# Editing a nanobody against a diatom fibronectin type-III domain

The target is a fibronectin type-III domain-containing protein from *Phaeodactylum tricornutum*.

Target sequence: MSVPKAPTLNFIEASETTIVVEFDPSSDAGVSYILQWKDHSQPWSAASTKTIRASSGKTKAEAEPLEPGTTYCVRLMVRDASGQDGEPSPQLVLDTEQVGCTPKADKACCILL

Starting nanobody, numbered sequentially along the chain: QVQLVESGGGLVQAGDSLRVSCAGSGFTFSRYALGWFRQAPGKEREFVASIISRHYIYYADSVRGRFTISRDNAESMMYLQMNSLKPEDTAVYYCAATSSFLSGLTEVSDFDYWGQGTQVTVSS

Structure prediction before any mutation:
Amino acid sequence: MSVPKAPTLNFIEASETTIVVEFDPSSDAGVSYILQWKDHSQPWSAASTKTIRASSGKTKAEAEPLEPGTTYCVRLMVRDASGQDGEPSPQLVLDTEQVGCTPKADKACCILL
Amino acid sequence: QVQLVESGGGLVQAGDSLRVSCAGSGFTFSRYALGWFRQAPGKEREFVASIISRHYIYYADSVRGRFTISRDNAESMMYLQMNSLKPEDTAVYYCAATSSFLSGLTEVSDFDYWGQGTQVTVSS
């Protein structure tokens, strides 16, 4: 009767411009999964979105393109067949990698938060 | 196999600074959120600080402004810089890790992996 609860996201990996997360899709027919992400400092109303095609098992979703060295909030929404959105998943707070640090010379840009 | 090893504990006087370190091995360090907890004799393990991401860092009220958590993913190290130490800071300090990146990771139950601890003693 109500929209299914959004699955919890798990962090898989990040690059300078991407974040990959994973979830277990629900068995409910006709639902859509919508990945949402935003810069940590922005409201969710400004978030980017992407519709994710679920597989029969664990499903990966990729937020792109992102800025390097930046903290993003990432969450998942479920939309039922009637177009109604459920409660979002708990957000993850994830960093992209910093751009192009050379290990020998630019120690400060590759380390410590 | 996730392993965490703390170091850098010792005996210091009130008002001194000390840095404790946590070395991670057997896993990809950047895939884990990290924290520091401490346990004084006869007390429960309590939250000190956690670092989930660059802009999501948490501190217990008792240490805010005195302690700074940081991490170096390239070296698989986490640090706790402890300034203006008080006798009340005397405890075994534990590093902790979890693959969860939820905001607000501040409870013992939020963390899956633990080091063996390093003793910090602050004399008056």

All structures and changes in binding described here are computed predictions, not measurements.

## Design 1: S53A and F101Y

The binder's S53, in CDR2, hydrogen-bonds to the backbone of target V93 and lies against L94. F101, in CDR3, rests on target F11 and L94 and forms a backbone-to-backbone hydrogen bond with V93. Together, S53A and F101Y are expected to reduce affinity sharply, and no reliable binding position emerges. Alanine removes a hydrogen-bonding hydroxyl, while tyrosine brings one to a hydrophobic patch, so either could be responsible.

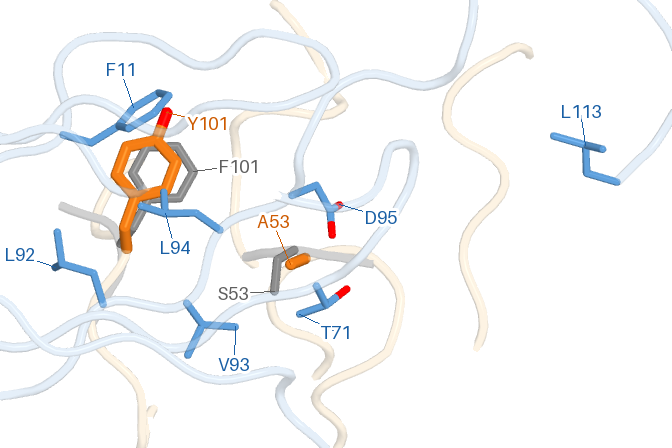
F101Y and S53A near target F11, L92, V93 and L94, with old side chains gray, new ones orange and target residues blue. Throughout, dashed lines are the polar contacts of just the one model drawn; some don't hold up in repeat predictions, and the text doesn't count them.

## Design 2: F101L, G104T and V108P

Of these CDR3 residues, only F101 has steady contacts, with target F11, V93 and L94. A large drop in affinity is expected, with the complex left uncertain. Leucine may cover the patch less well than a phenyl ring, though the other edits could also distort the loop.

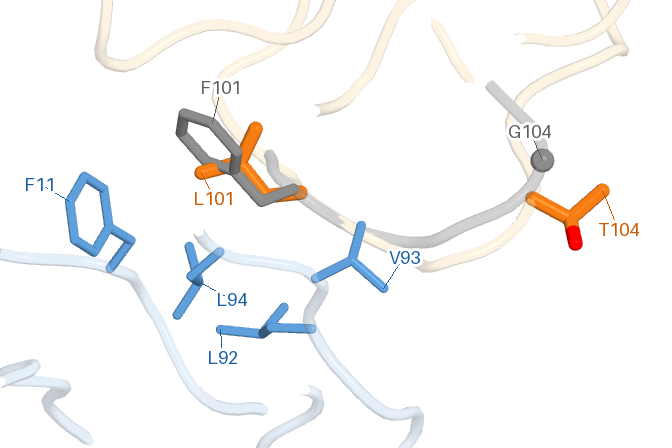
F101L and G104T with target F11, L92, V93 and L94.

## Design 3: I52R and S103N

I52 in CDR2 leans on target V93, and S103 in CDR3 grazes Q91 and V93. The pair is expected to reduce affinity greatly, and the model cannot place the binder with confidence. A long, charged arginine seems a poor partner for valine, although its effect cannot be separated from that of S103N.

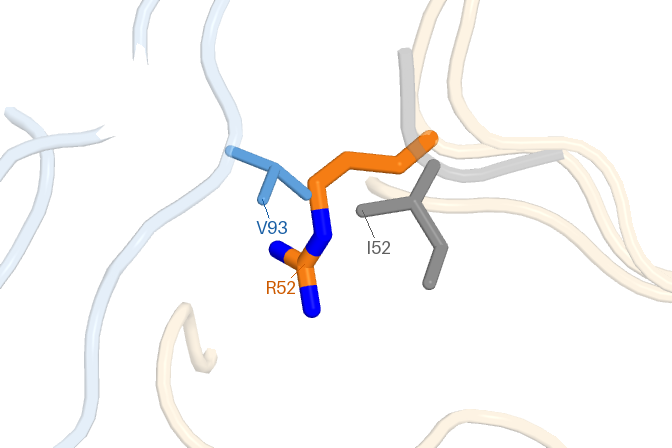
I52R near target V93, with the variant laid onto the parent's pose.

## Design 4: S30Q, R54K and F101L

S30 in CDR1 brushes target F11. R54 in CDR2 lies against target G69 and L113 and hydrogen-bonds to D95 through its backbone, while F101 covers F11 and L94. Expected affinity falls steeply, and no dependable complex is predicted. Lysine preserves the charge at 54, so suspicion falls more on the loss of the F101 ring, an edit shared with design 2.

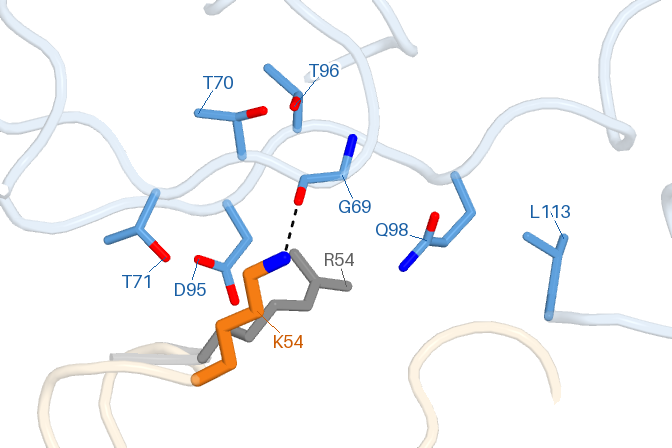
R54K among target G69, T71, D95 and L113.

## Design 5: S53D, Y56I and L102H

S53 bonds to the backbone of target V93, Y56 in CDR2 spans T71, C73 and V93, and L102 in CDR3 touches P90 and L92. These edits are expected to reduce affinity severely, leaving the binding mode unresolved. Each has a plausible cost: a charge beside the target's backbone, a lost aromatic ring, and a polar group against nonpolar residues.

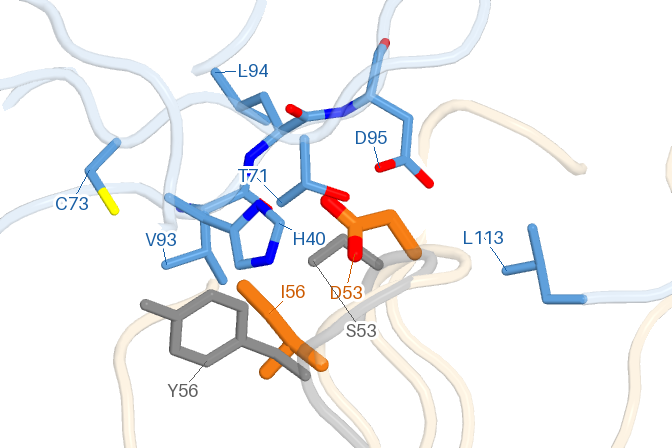
Y56I and S53D near target T71, C73, V93 and L94, overlaid on the parent's pose.

## Design 6: S53G, H55Y and F101V

H55 in CDR2 sits against target H40 and T71 and hydrogen-bonds to the latter, while S53 and F101 both bond to the backbone of V93. Much lower affinity is expected, and the binder finds no convincing position. Glycine and valine remove side-chain atoms that meet the target's strand, and tyrosine adds bulk, but the individual costs are unknown.

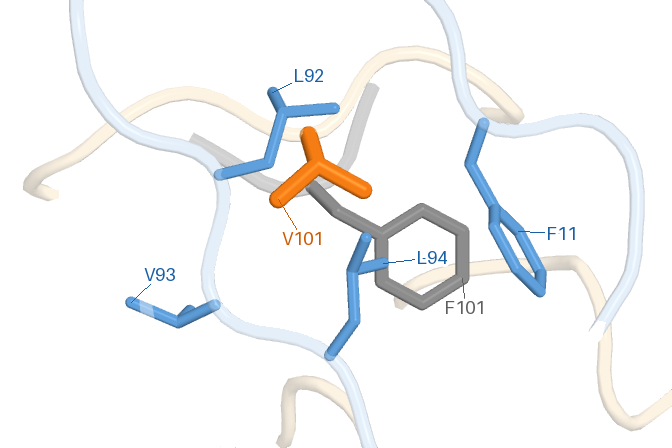
F101V near target F11, L92, V93 and L94, shown on the parent's pose.

## Design 7: S99P

S99 lies in CDR3 and makes no lasting contact with the target. Proline here is expected to enhance affinity, and this design becomes the parent sequence. P99 also stays clear of the target, although the binder's Y56 now reaches target H40. Because proline restricts the backbone, it may hold the loop in a shape that presents nearby F101 well.

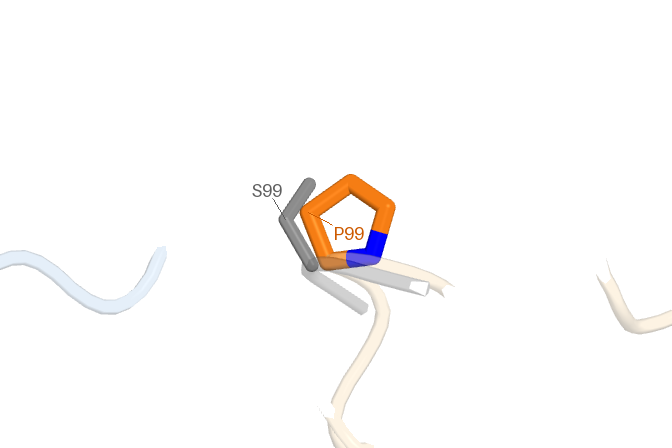
S99P, with no target residue close enough to be drawn.

## Design 8: Y56F

The binder's Y56 now touches target H40, T71, C73 and V93. Removing its hydroxyl is expected to leave affinity about the same, so the edit is not kept. F56 meets the same residues, suggesting that the ring does the work. Nearby, binder R54 loses a salt bridge it makes with target D95 in the parent sequence, and H55 loses its backbone hydrogen bond to T71, without evident cost.

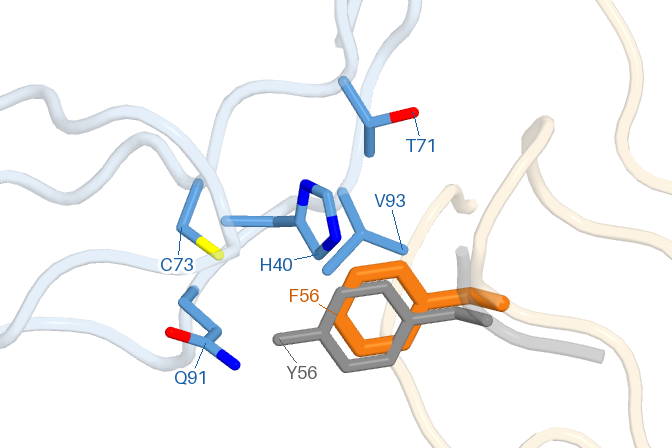
Y56F against target H40, T71, C73 and V93.

## Design 9: S30R and H55E

S30 only skims target F11, whereas H55 lies against H40 and T71 and hydrogen-bonds to T71. The combination is expected to enhance affinity, and both edits enter the parent sequence.

R30 remains at the fringe of F11. E55 keeps the packing and the backbone hydrogen bond to target T71, but loses the other bond to it. Elsewhere, the binder's I51 and framework R71 reach target L112, with R71 bonding backbone to backbone, while R54 loses its salt bridge to D95. Glutamate may suit the neighboring target histidine, and arginine the acidic E13 near CDR1, but neither edit is tested alone.

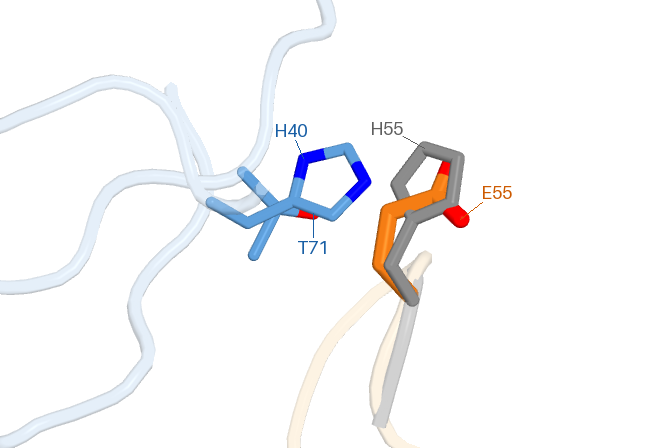
H55E beside target H40 and T71.

## Design 10: S53R and F101I

S53 bonds to the backbone of target V93 and touches L94, and F101 now covers L92 as well as F11 and L94. The edits are expected to reduce affinity substantially, with no trustworthy pose. Arginine may be too large for the serine's place, and branched isoleucine may not reproduce the flat face of phenylalanine.

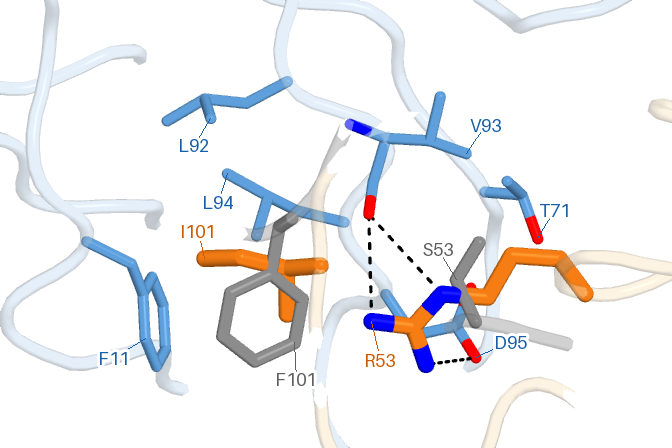
F101I and S53R with target F11, L92, V93 and L94.

## Design 11: Y56F, S103P and E107R

Y56 rests on target H40, T71 and V93. In CDR3, S103 lightly touches target Q91 and V93, and E107 has no consistent partner. Enhanced affinity is expected, and all three edits are carried into the parent sequence.

F56 adds target C73 to its contacts, P103 settles against Q91 and V93, and R107 stays off the target. Binder R54 regains its salt bridge with D95 and its contact with L113, while some contacts with target I111 and L112 disappear. Proline may supply both a nonpolar surface and a stiffer loop. Y56F alone was neutral on an earlier parent sequence, which points toward the CDR3 edits without singling out either.

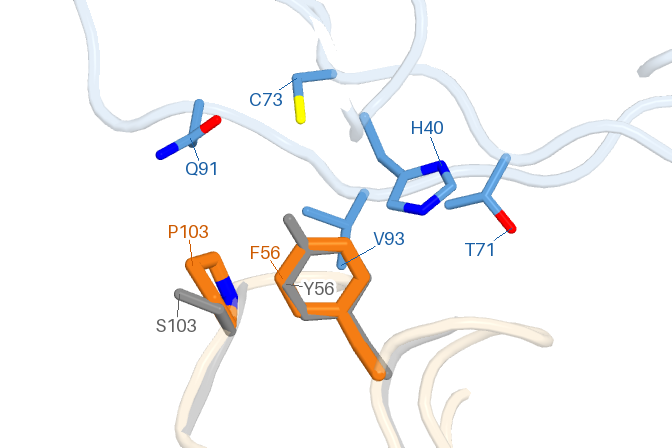
Y56F and S103P against target H40, T71, C73, Q91 and V93.

## Design 12: R30G and I51V

In the current parent sequence, R30 forms a salt bridge with target E13, and I51 in CDR2 touches L113. Little change in affinity is expected, and neither edit is retained. G30 merely grazes target F11, and V51 has no steady contact. Both lost interactions seem dispensable, perhaps because binder R31 also pairs with E13 and L113 lies at the target's potentially mobile end.

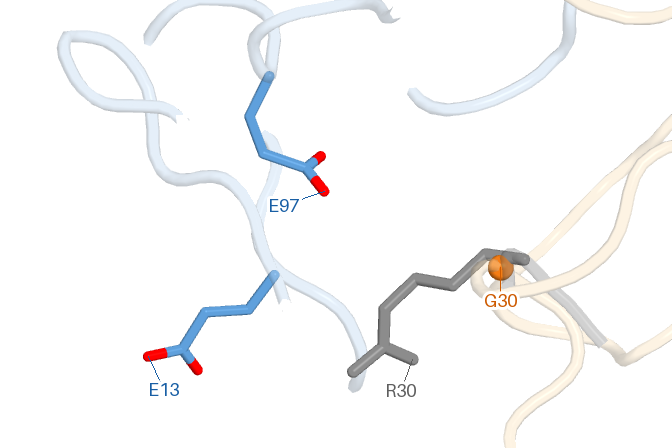
R30G near target E13 and E97.

## Design 13: R54Q

R54 touches target G69, D95 and L113, forms a salt bridge with D95, and hydrogen-bonds to D95 and the backbone of T96. Glutamine is expected to leave affinity essentially unchanged, so the parent sequence keeps arginine. Q54 retains the packing and backbone hydrogen bond with D95 and bonds to the backbone of G69, while binder L102 gains contact with target P90. A positive charge therefore appears unnecessary here when a polar side chain can find another partner.

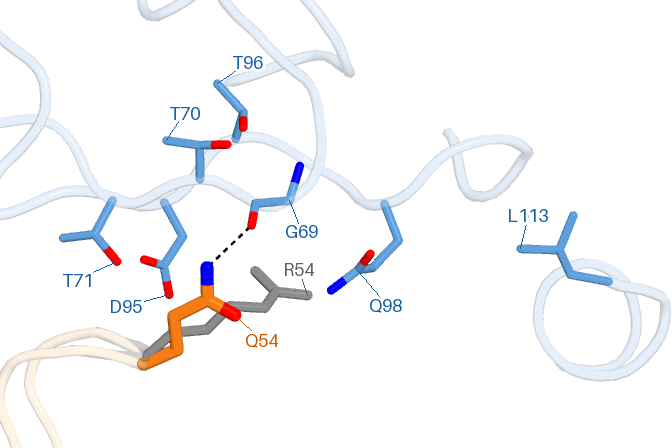
R54Q among target G69, D95, T96 and L113.

## Design 14: F101Y

F101 lies on target F11, L92 and L94 and bonds backbone to backbone with V93. Adding a hydroxyl is expected to reduce affinity sharply. Y101 keeps all these contacts, and the shifts elsewhere are small: binder I57 replaces R54 against target L113, and L102 gains P90. The contacts do not explain the drop, but one possibility is the cost of taking a hydroxyl out of water beside hydrophobic side chains.

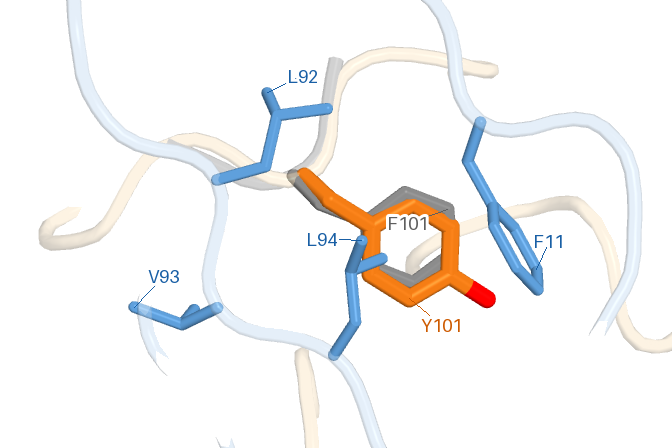
F101Y against target F11, L92, V93 and L94.

## Design 15: R31L, E55Q and F101Y

R31 in CDR1 lies against target F11 and I12, hydrogen-bonds to the I12 backbone and forms a salt bridge with E13. E55 meets target H40 and T71, and F101 covers F11, L92 and L94. The expected result is a large reduction in affinity. L31 keeps only the F11 contact, whereas Q55 and Y101 preserve their predecessors' contacts. Losing the arginine's polar bonds may hurt, but F101Y alone is enough for a large predicted drop.

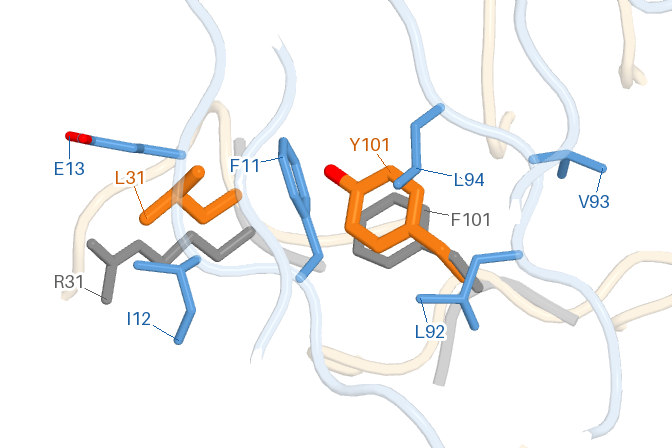
F101Y and R31L with target F11, I12, E13, L92 and L94.

## Design 16: F56N

The binder's F56 stretches across target H40, T71, C73 and V93. With asparagine in its place, expected affinity is far lower and the model settles on no credible arrangement. A short, polar side chain probably cannot cover this broad, partly hydrophobic surface.

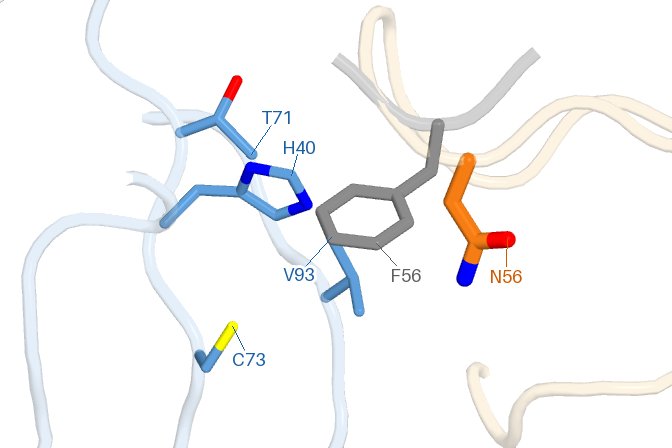
F56N near target H40, T71, C73 and V93.

## Design 17: F56I

This edit puts an aliphatic side chain in place of the same ring on target H40, T71, C73 and V93. It is expected to reduce affinity greatly. I56 reaches only V93, and its neighbors loosen: binder I52 leaves V93, S53 loses its hydrogen bond there, and R54 leaves L113. Since tyrosine and phenylalanine both serve here, the site seems to need an aromatic ring's breadth as well as hydrophobicity.

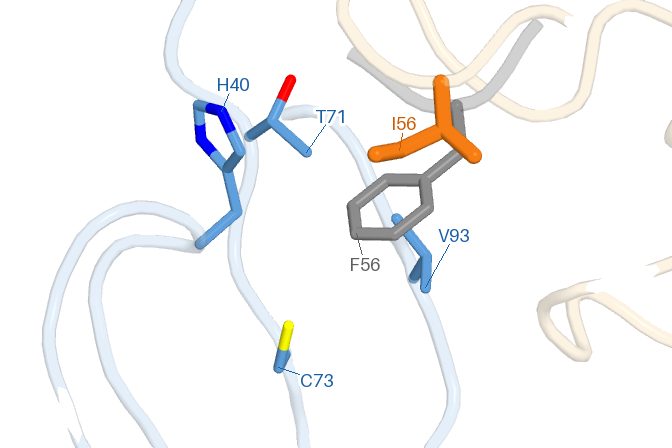
F56I near target H40, T71, C73 and V93.

## Design 18: I52T and L102Q

I52 rests on target V93, while L102 makes only glancing contact with target P90 through V93. A steep loss of affinity is expected, and the binder's placement becomes uncertain. Both edits make hydrophobic residues polar, which may weaken the packing around V93 or unsettle the loops themselves.

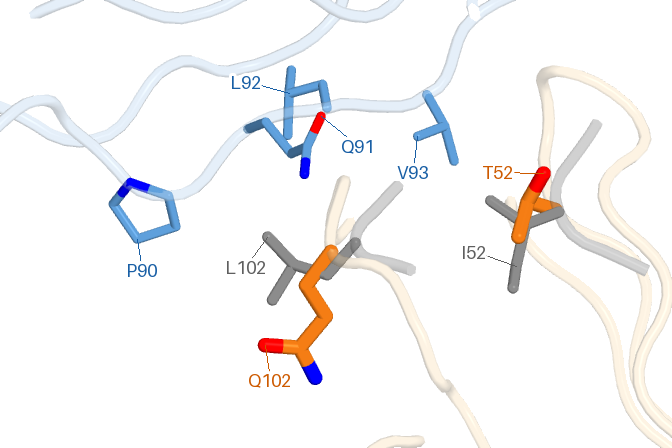
L102Q and I52T near target P90, Q91, L92 and V93, superimposed on the parent's pose.

## Design 19: S53Y

The binder's S53 hydrogen-bonds to the backbone of target V93. Tyrosine is expected to reduce affinity drastically, and no well-defined complex results. Its hydroxyl sits at the end of a bulky ring, so it probably cannot make the same bond and may crowd the strand. Alanine, glycine, aspartate and arginine here also accompany large predicted losses, though always alongside other edits.

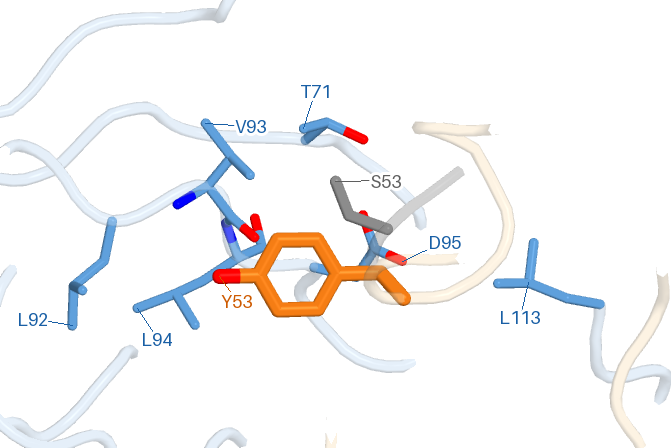
S53Y near target T71, V93, L94 and D95, placed on the parent's pose.

## What the predictions favor

Design 11 is the best overall, carrying S30R, H55E, Y56F, S99P, S103P and E107R. Its interface is modelled confidently, and its expected affinity is far higher than that of the starting nanobody.

Final sequence: QVQLVESGGGLVQAGDSLRVSCAGSGFTFRRYALGWFRQAPGKEREFVASIISREFIYYADSVRGRFTISRDNAESMMYLQMNSLKPEDTAVYYCAATPSFLPGLTRVSDFDYWGQGTQVTVSS

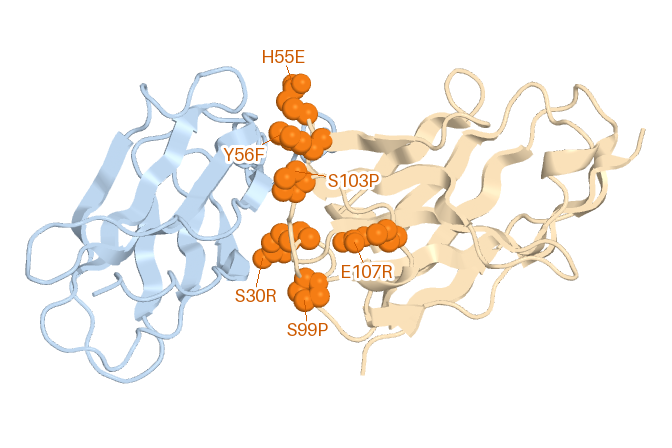
The final complex, with the target pale blue, the binder pale orange and side chains that differ from the start as orange spheres.

The predicted interface centers on the target's strand from L92 to D95, flanked by aromatic rings from the binder. The predictions favor phenylalanine at 101, covering target F11, L92 and L94, and phenylalanine or tyrosine at 56, covering H40, T71, C73 and V93. Alongside them, a small serine at 53 bonds to the V93 backbone, and a hydrophobic isoleucine at 52 meets its side chain. Proline is favored at 99, probably for loop shape, and also at 103, though there only as part of a combination.

The edges look more forgiving. Binder position 54 accepts arginine or glutamine, and 30 and 51 tolerate smaller residues. The best design has R31 paired with target E13 and E55 beside H40, but neither is tested alone.

The clearest things to avoid are a hydroxyl on the ring at 101, a smaller nonaromatic residue at 56, and bulk at 53. Aliphatic replacements at 101 and polar ones at 52 or 102 also look unfavorable, although that evidence comes only from combined edits.